User: What surface does this nanobody cover on its target, a hemerythrin-like domain-containing protein from Rhodospirillales?

Target: MEWNPLYEVGHSELDAEHRSLFEVLATLSQGPCEVELIDAQIQALEHYVLAHFDREERLMIEVGYPFLTEHLQQHEDFRATVAGLRARWGQGDPAAIRQEIIKELSTWLSYHIIDADHGYKGWITMKMGPSSVG

Starting nanobody: QVQLQESGGGLVQAGGSLRLSCAASGSDSSTRIMGWYRQAPGKQREFVAISKYGDDMEAGSVKGRFTISRDNAKNTVYLQMNSLEPEDTAVYYCNVIYNGRPYWGQGTQVTVSA

Backbone model:
């Protein structure tokens, strides 16, 4: 699964952060199964659920996005997924955790970034105008 | 099993104020995300305000006029609405996310006369 410009929501910081998750997936899928590499990718996911979700949520709040509640449910589910990965990281087979991250992240990219985030793309454009197109 | 009871709606003249309350039962206060939406006749539902993990935030269209707050001991969220305009006329709905599930109140009518 590779980044495609059609996945852009039209906000440069959010688009860059979405793109960086495709790089996490590529690193895990193509890189060696090394403890330090896998831990770095879990840290990237932890940062993503902290910083990116906050930025995305604040944007949806600002524009009064009518389906914010439904979007927050997806964010809460993924926060729990990432916390679970962190909690098990020191206790299991690194190769098994790596495969789990690949699976969970592939699902997240497909159903949330490619699909669900497009729900607010039109709303943002309507409220903020096309000045962020770029 | 979460039940929401809204109150505080009514008729008010433009420039006036109202305070909405939403009491939640069937949940504890430590894990909840609470918020307000509104819907005017014939219009799409609009997000208004949210209180989430110690962050209180209002939509841009009401920022500076509306303020969300909460009392965790009473499991209650409030919406203070100042400088009301006729465009604020709507049914206001309380929303809670508890254990990953959304719960909605039945709504309270706010009517702002010119």
């Amino acid at each position: 699964m590779e980044w495609n410009p059609l996945y852009e929501v039209g906000h440069s910081e959010l688009d860059a952060e979405h793109r960086s998750l495709f790089e996490v997936l590529a690193t895990l899928s193509q890189g060696p199964c090394e403890v330090e590499l896998i831990d770095a990718q879990i840290q990237a996911l932890e940062h993503y659920v902290l910083a990116h979700f906050d930025r995305e949520e604040r944007l949806m709040i600002e524009v009064g996005y009518p389906f914010l509640t439904e979007h927050l449910q997806q964010h809460e589910d993924f926060r729990a997924t990432v916390a679970g990965l962190r909690a098990r990281w020191g206790q299991g087979d690194p190769a098994a955790i790596r495969q789990e991250i690949i699976k969970e992240l592939s699902t997240w990219l497909s159903y949330h970034i490619i699909d669900a985030d497009h729900g607010y793309k039109g709303w943002i454009t309507m409220k903020m105008g096309p000045s962020s197109v770029g | 099993q979460v039940q929401l009871q809204e109150s505080g709606g009514g008729l008010v003249q433009a420039g006036g104020s109202l305070r909405l309350s939403c009491a939640a039962s069937g949940s504890d206060s430590s894990t909840r995300i609470m918020g307000w939406y509104r819907q005017a006749p014939g219009k799409q539902r609009e997000f208004v305000a949210i209180s989430k993990y110690g962050d209180d935030m209002e939509a841009g269209s009401v920022k500076g006029r509306f303020t969300i707050s909460r009392d965790n001991a009473k499991n209650t969220v409030y919406l203070q609405m100042n400088s009301l305009e006729p465009e604020d006329t709507a049914v206001y709905y309380c929303n809670v996310i508890y254990n990953g599930r959304p719960y909605w109140g039945q709504g309270t009518q706010v009517t702002v006369s010119a």

Reply: It covers a mostly helical patch, centered on the target's Glu57 to Arg79, where charged side chains surround nonpolar ones and a short loop. Every structure and binding outcome here comes from computation, not measurement. Numbering runs sequentially along each chain, with no antibody scheme. Substitutions are always in the binder, and each mutant is built on and compared with the current lead, initially the starting nanobody.

User: What does A59G+P102R do to affinity?

Reply: It sharply reduces predicted affinity. Ala59 in CDR2 only grazes the target's Ile61, Glu62 and Gly64, as Pro102 in CDR3 does target Thr69 and Gln73. The mutant has no reliable pose, so contacts cannot explain the loss.

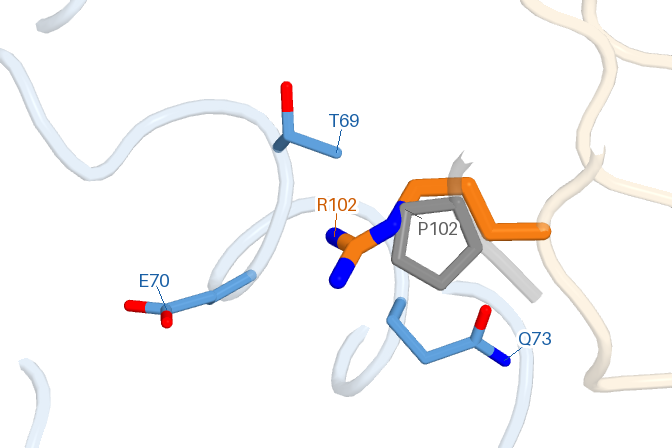
P102R near target Thr69, Glu70 and Gln73, with the old side chain gray, the new one orange and target residues blue. Dashes in these pictures mark polar contacts in a single prediction; some don't hold up in repeat predictions, and the text doesn't count them.

User: Which way does I33H+M57Y shift affinity?

Reply: Downward; affinity likely drops steeply. Ile33 in CDR1 brushes target Glu76, while Met57 in CDR2 rests on target Arg58 and Ile61. A rigid ring may fit worse than flexible methionine, but with no dependable model of this complex, that is a guess.

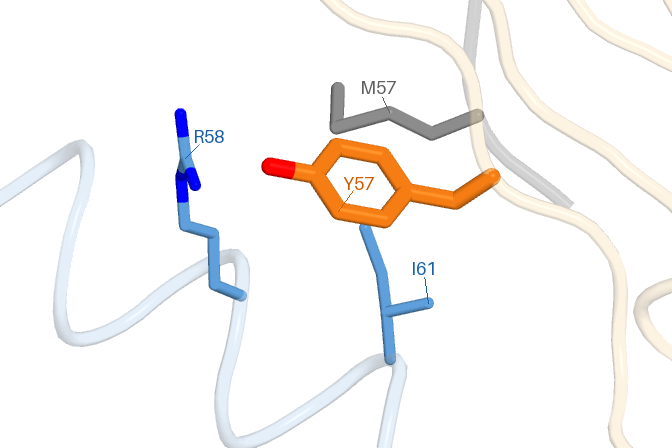
M57Y beside target Arg58 and Ile61.

User: Any binding penalty from K52Y+P102I?

Reply: None; the prediction is a bonus. Lys52 in CDR2 forms a salt bridge with target Glu57 but sits near the like-charged target Arg79. Tyrosine removes that repulsion, hydrogen-bonds to Glu57 and packs against it and target Leu72. Ile102 settles onto target Thr69, Glu70 and Gln73, and the binder's Ile97 also gains Gln73. Better packing at either site could be responsible. This mutant becomes the current lead.

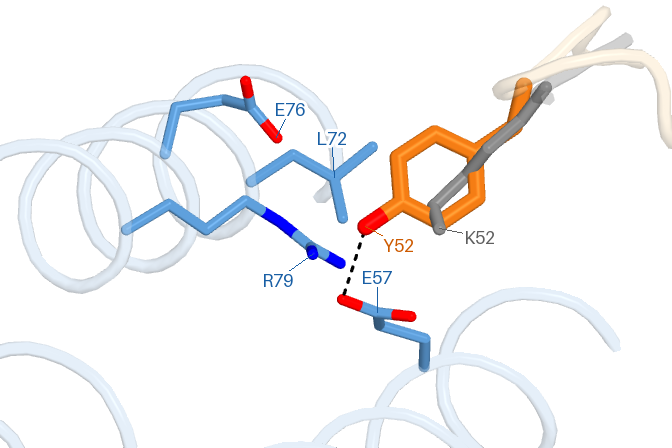
K52Y among target Glu57, Leu72, Glu76 and Arg79.

User: Would Y52W+M57F be a step backward?

Reply: Yes, predicted binding worsens greatly. Trp52 keeps the packing on target Glu57 and Leu72 but loses the hydrogen bond. Phe57 lies on target Ile61 as methionine does, and the salt bridge from binder Lys63 to target Glu62 disappears. Two bulkier side chains may disturb the fit.

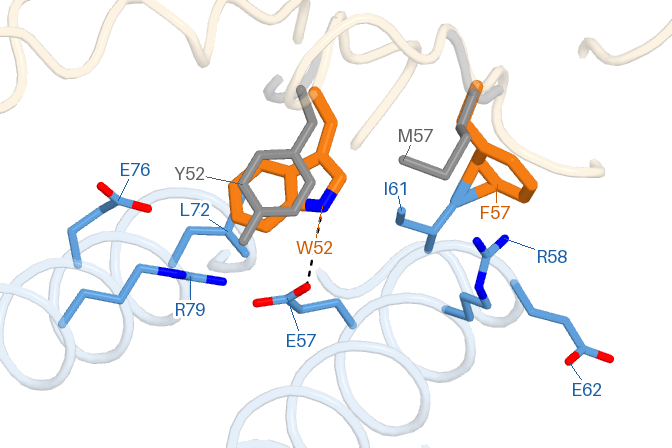
Y52W+M57F with target Glu57, Ile61, Glu62 and Leu72.

User: How does Y53F+N95S affect affinity?

Reply: It lowers predicted affinity substantially. Without its hydroxyl, CDR2 residue 53 loses its hydrogen bond to target Glu76 and hardly reaches it. Ser95 in CDR3 still hydrogen-bonds to target Thr69 but lacks asparagine's packing there. Either loss could outweigh the contact that binder Gln44 gains with target Trp123.

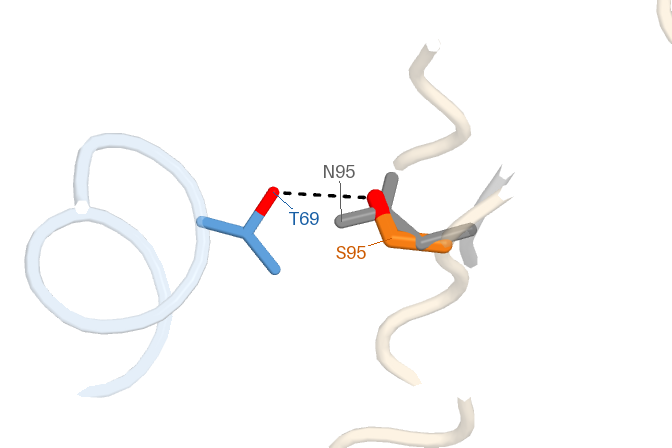
N95S beside target Thr69.

User: Predict the direction for Y52S+A59M.

Reply: Downward; affinity likely falls. Ser52 has no lasting contact where tyrosine holds target Glu57 and Leu72. Met59 gains packing on target Gly64, apparently too little to compensate.

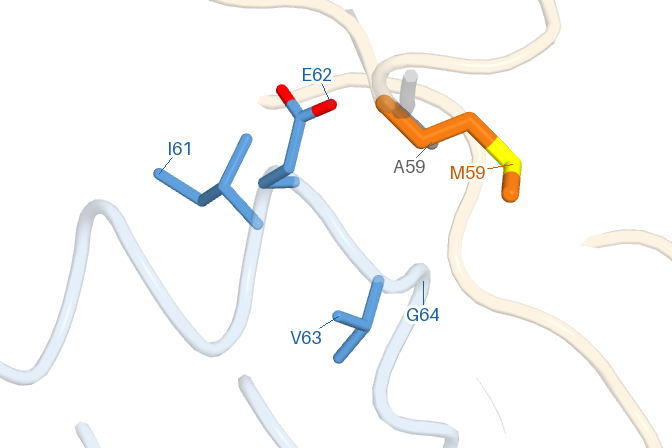
A59M near target Ile61, Glu62, Val63 and Gly64.

User: Is there a binding cost to T31I+M57R?

Reply: None is predicted, and no bonus either. CDR1 residue 31 stays off the target. Arg57 keeps the contact with target Ile61 and forms a salt bridge with target Asp54, but also lies against the positive target Arg58. Attraction and repulsion may cancel. The current lead stays.

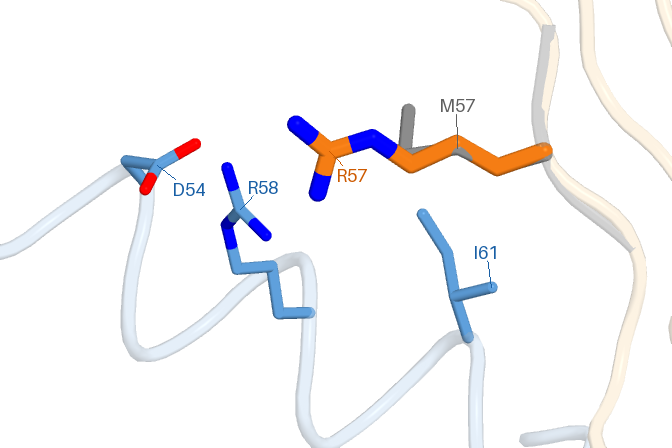
M57R with target Asp54, Arg58 and Ile61.

User: Would R101N+I102Y set the binder back?

Reply: Yes, modelled binding worsens. CDR3 residue 101 only skims target Gln73 either way, and Tyr102 covers target Thr69, Glu70 and Gln73 as isoleucine does. The contacts leave the drop unexplained.

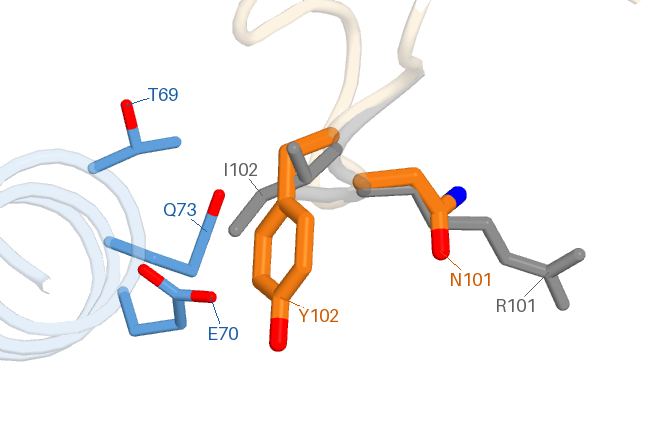
R101N+I102Y near target Thr69, Glu70 and Gln73.

User: What happens to affinity with G100L+I102L?

Reply: It falls a long way in the prediction. Leu100 in CDR3 retains the backbone hydrogen bond to target Gln73 and adds packing on target Glu76 and Ala80, while Leu102 loses touch with Gln73. Glycine permits backbone shapes that leucine resists, so the added contacts may come with strain.

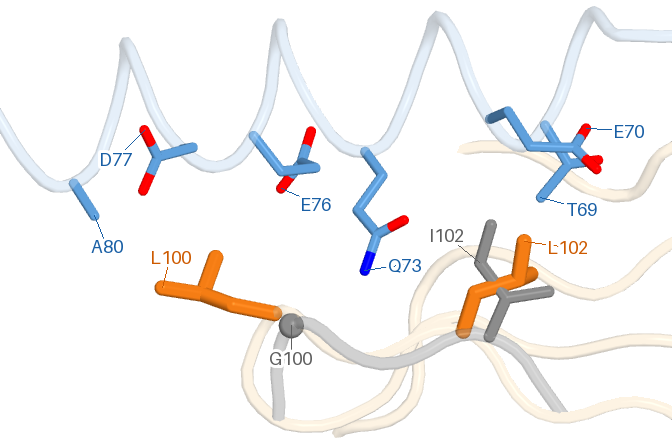
G100L+I102L with target Thr69, Glu70, Gln73, Glu76 and Ala80.

User: Where does Y52G+A59K move affinity?

Reply: Far downward, in all likelihood. Gly52 gives up tyrosine's hold on target Glu57 and Leu72, while Lys59 leans on target Gly64. The pose shifts, and the binder loses Arg45's packing on target Pro66 and Lys63's salt bridge to target Glu62, suggesting the damage spreads into the framework.

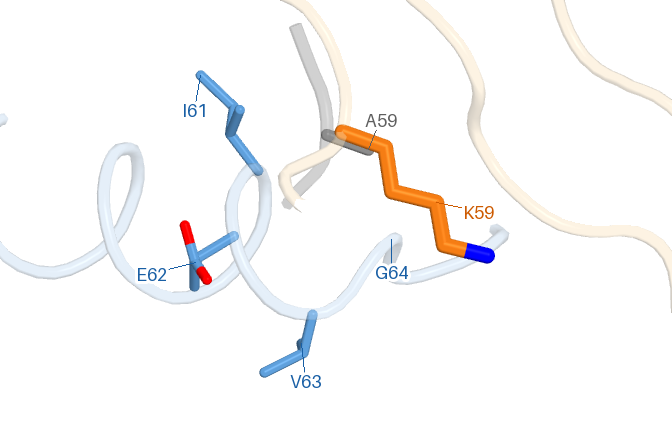
A59K near target Ile61, Glu62, Val63 and Gly64.

User: Any penalty from Y53R+D55E?

Reply: None; binding is predicted to improve. Arg53 replaces tyrosine's hydrogen bond to target Glu76 with a salt bridge, and packs against target Arg79 despite their like charges. In CDR2, Asp55 has no steady partner in the current lead, whereas the longer Glu55 reaches target Arg58. The binder also gains a Tyr52 hydrogen bond to Glu76, and packing of Ile50 on target Leu68 and Gln44 on target Trp123. The two salt bridges plausibly drive the gain. This becomes the current lead.

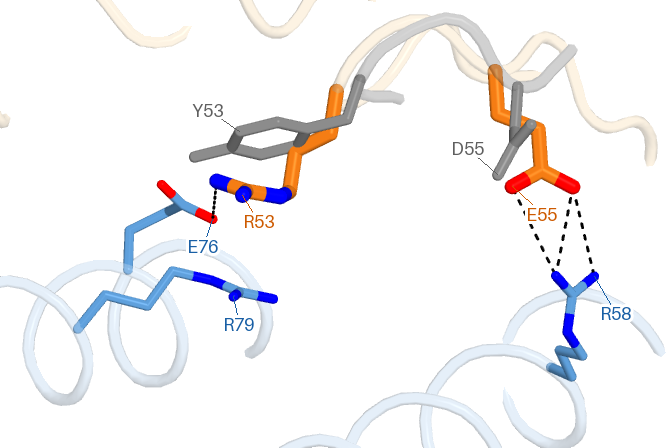
Y53R+D55E with target Arg58, Glu76 and Arg79.

User: Would Y52Q+I102T be a step backward?

Reply: Yes, binding is expected to weaken. Gln52 keeps the hydrogen bond to target Glu57 but loses the one to target Glu76, along with the ring's packing. The smaller Thr102 covers only target Thr69. Contacts with target Leu68 and Trp123 also go, and binder Glu55 nears the like-charged target Asp54. A single hydrogen bond seems a poor substitute for broad coverage.

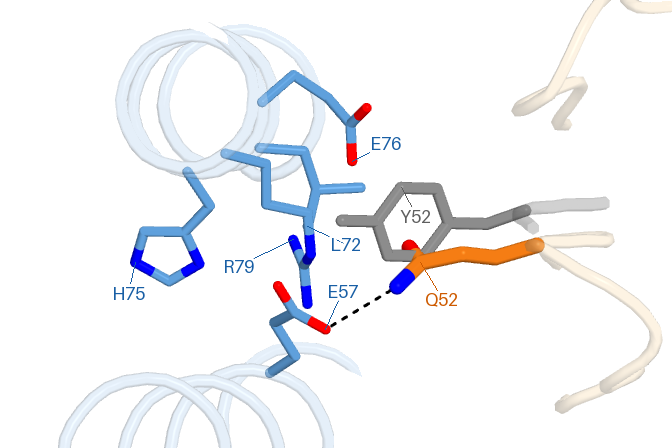
Y52Q among target Glu57, Leu72, His75, Glu76 and Arg79.

User: What does S30G+M57L do to affinity?

Reply: It leaves predicted affinity about the same. CDR1 residue 30 has no steady contact in either form, and Leu57 sits on target Ile61 like methionine, so another aliphatic side chain seems to serve. Neither substitution is carried forward.

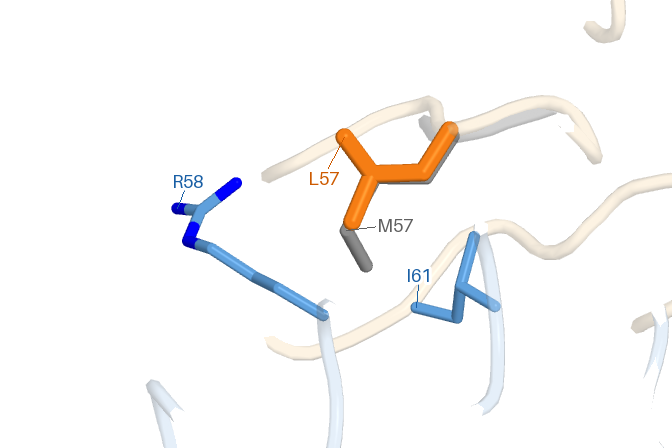
M57L beside target Arg58 and Ile61.

User: Which direction for R53S+E55V?

Reply: Downward; affinity likely drops heavily. Both short, uncharged replacements lose contact, removing their salt bridges to target Glu76 and Arg58, and binder Ile50 leaves target Leu68. Binder Arg32 pairs with Glu76 instead, apparently without making up the loss.

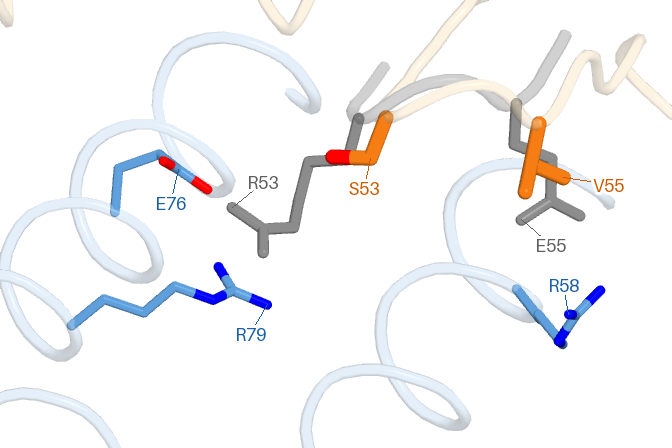
R53S+E55V with target Arg58, Glu76 and Arg79.

User: Does I50V+I102L carry a binding penalty?

Reply: No predicted penalty, and no bonus, so the current lead stays. Val50 in CDR2 still meets target Leu68, and Leu102 keeps target Thr69 and Glu70 but not Gln73. Elsewhere gains and losses appear to balance, with binder Tyr52 adding a hydrogen bond to target Arg79 while framework packing thins. Tolerance of Leu102 here hints that G100L is the costly half of G100L+I102L.

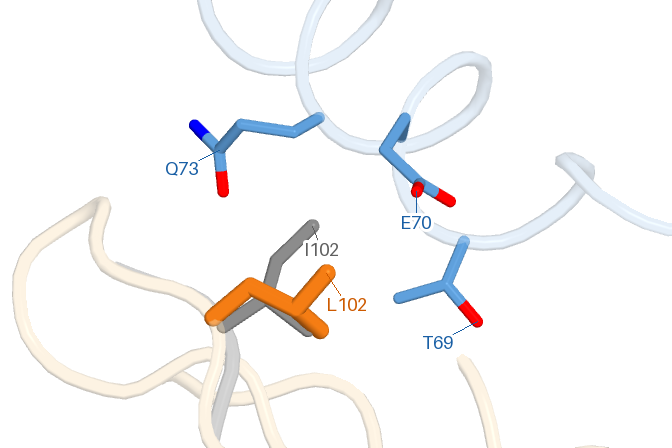
I102L near target Thr69, Glu70 and Gln73.

User: Would Y52A+I102P set the binder back?

Reply: Yes, predicted binding worsens severely. Neither replacement holds a steady contact, abandoning target Glu57 and Leu72 at one site and Glu70 and Gln73 at the other. Binder Tyr37 and Arg45 also lose packing on target Thr69 and Phe67, respectively. Stripping two well-packed side chains probably loosens the whole interface.

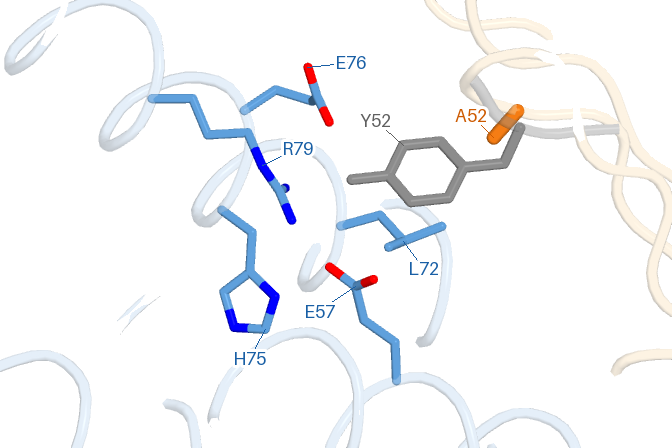
Y52A among target Glu57, Leu72, His75, Glu76 and Arg79.

User: Which design is best overall?

Reply: The one carrying K52Y+Y53R+D55E+P102I. It is predicted to bind far better than the start, with moderate confidence in the modelled interface.

Final nanobody: QVQLQESGGGLVQAGGSLRLSCAASGSDSSTRIMGWYRQAPGKQREFVAISYRGEDMEAGSVKGRFTISRDNAKNTVYLQMNSLEPEDTAVYYCNVIYNGRIYWGQGTQVTVSA

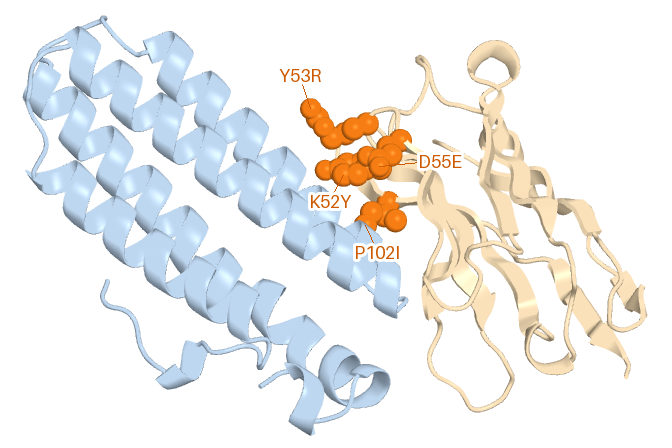
The final complex, with the target pale blue, the binder pale orange and side chains differing from the start as orange spheres.

User: What does this target want from a binder?

Reply: The predictions favor close packing flanked by matched charges, though paired substitutions leave individual credit uncertain. Binder position 52 suits tyrosine, whose ring covers target Leu72 while its hydroxyl bonds to nearby glutamates. Positions 53 and 55 suit a long positive side chain for target Glu76 and a long negative one for target Arg58. Position 102 suits isoleucine or leucine over target Thr69 and Glu70, and position 57 accepts methionine, leucine or arginine against target Ile61.

The binder's framework residues Tyr37, Arg45, Phe47 and Lys63, never varied, hold the target from Ile61 to Glu70, with Asn95 supporting at target Thr69. The predictions lean toward keeping these, along with binder Ala59 and Gly100, and toward avoiding aromatic rings at 57, replacement of Tyr52, and short, uncharged side chains at 53 and 55.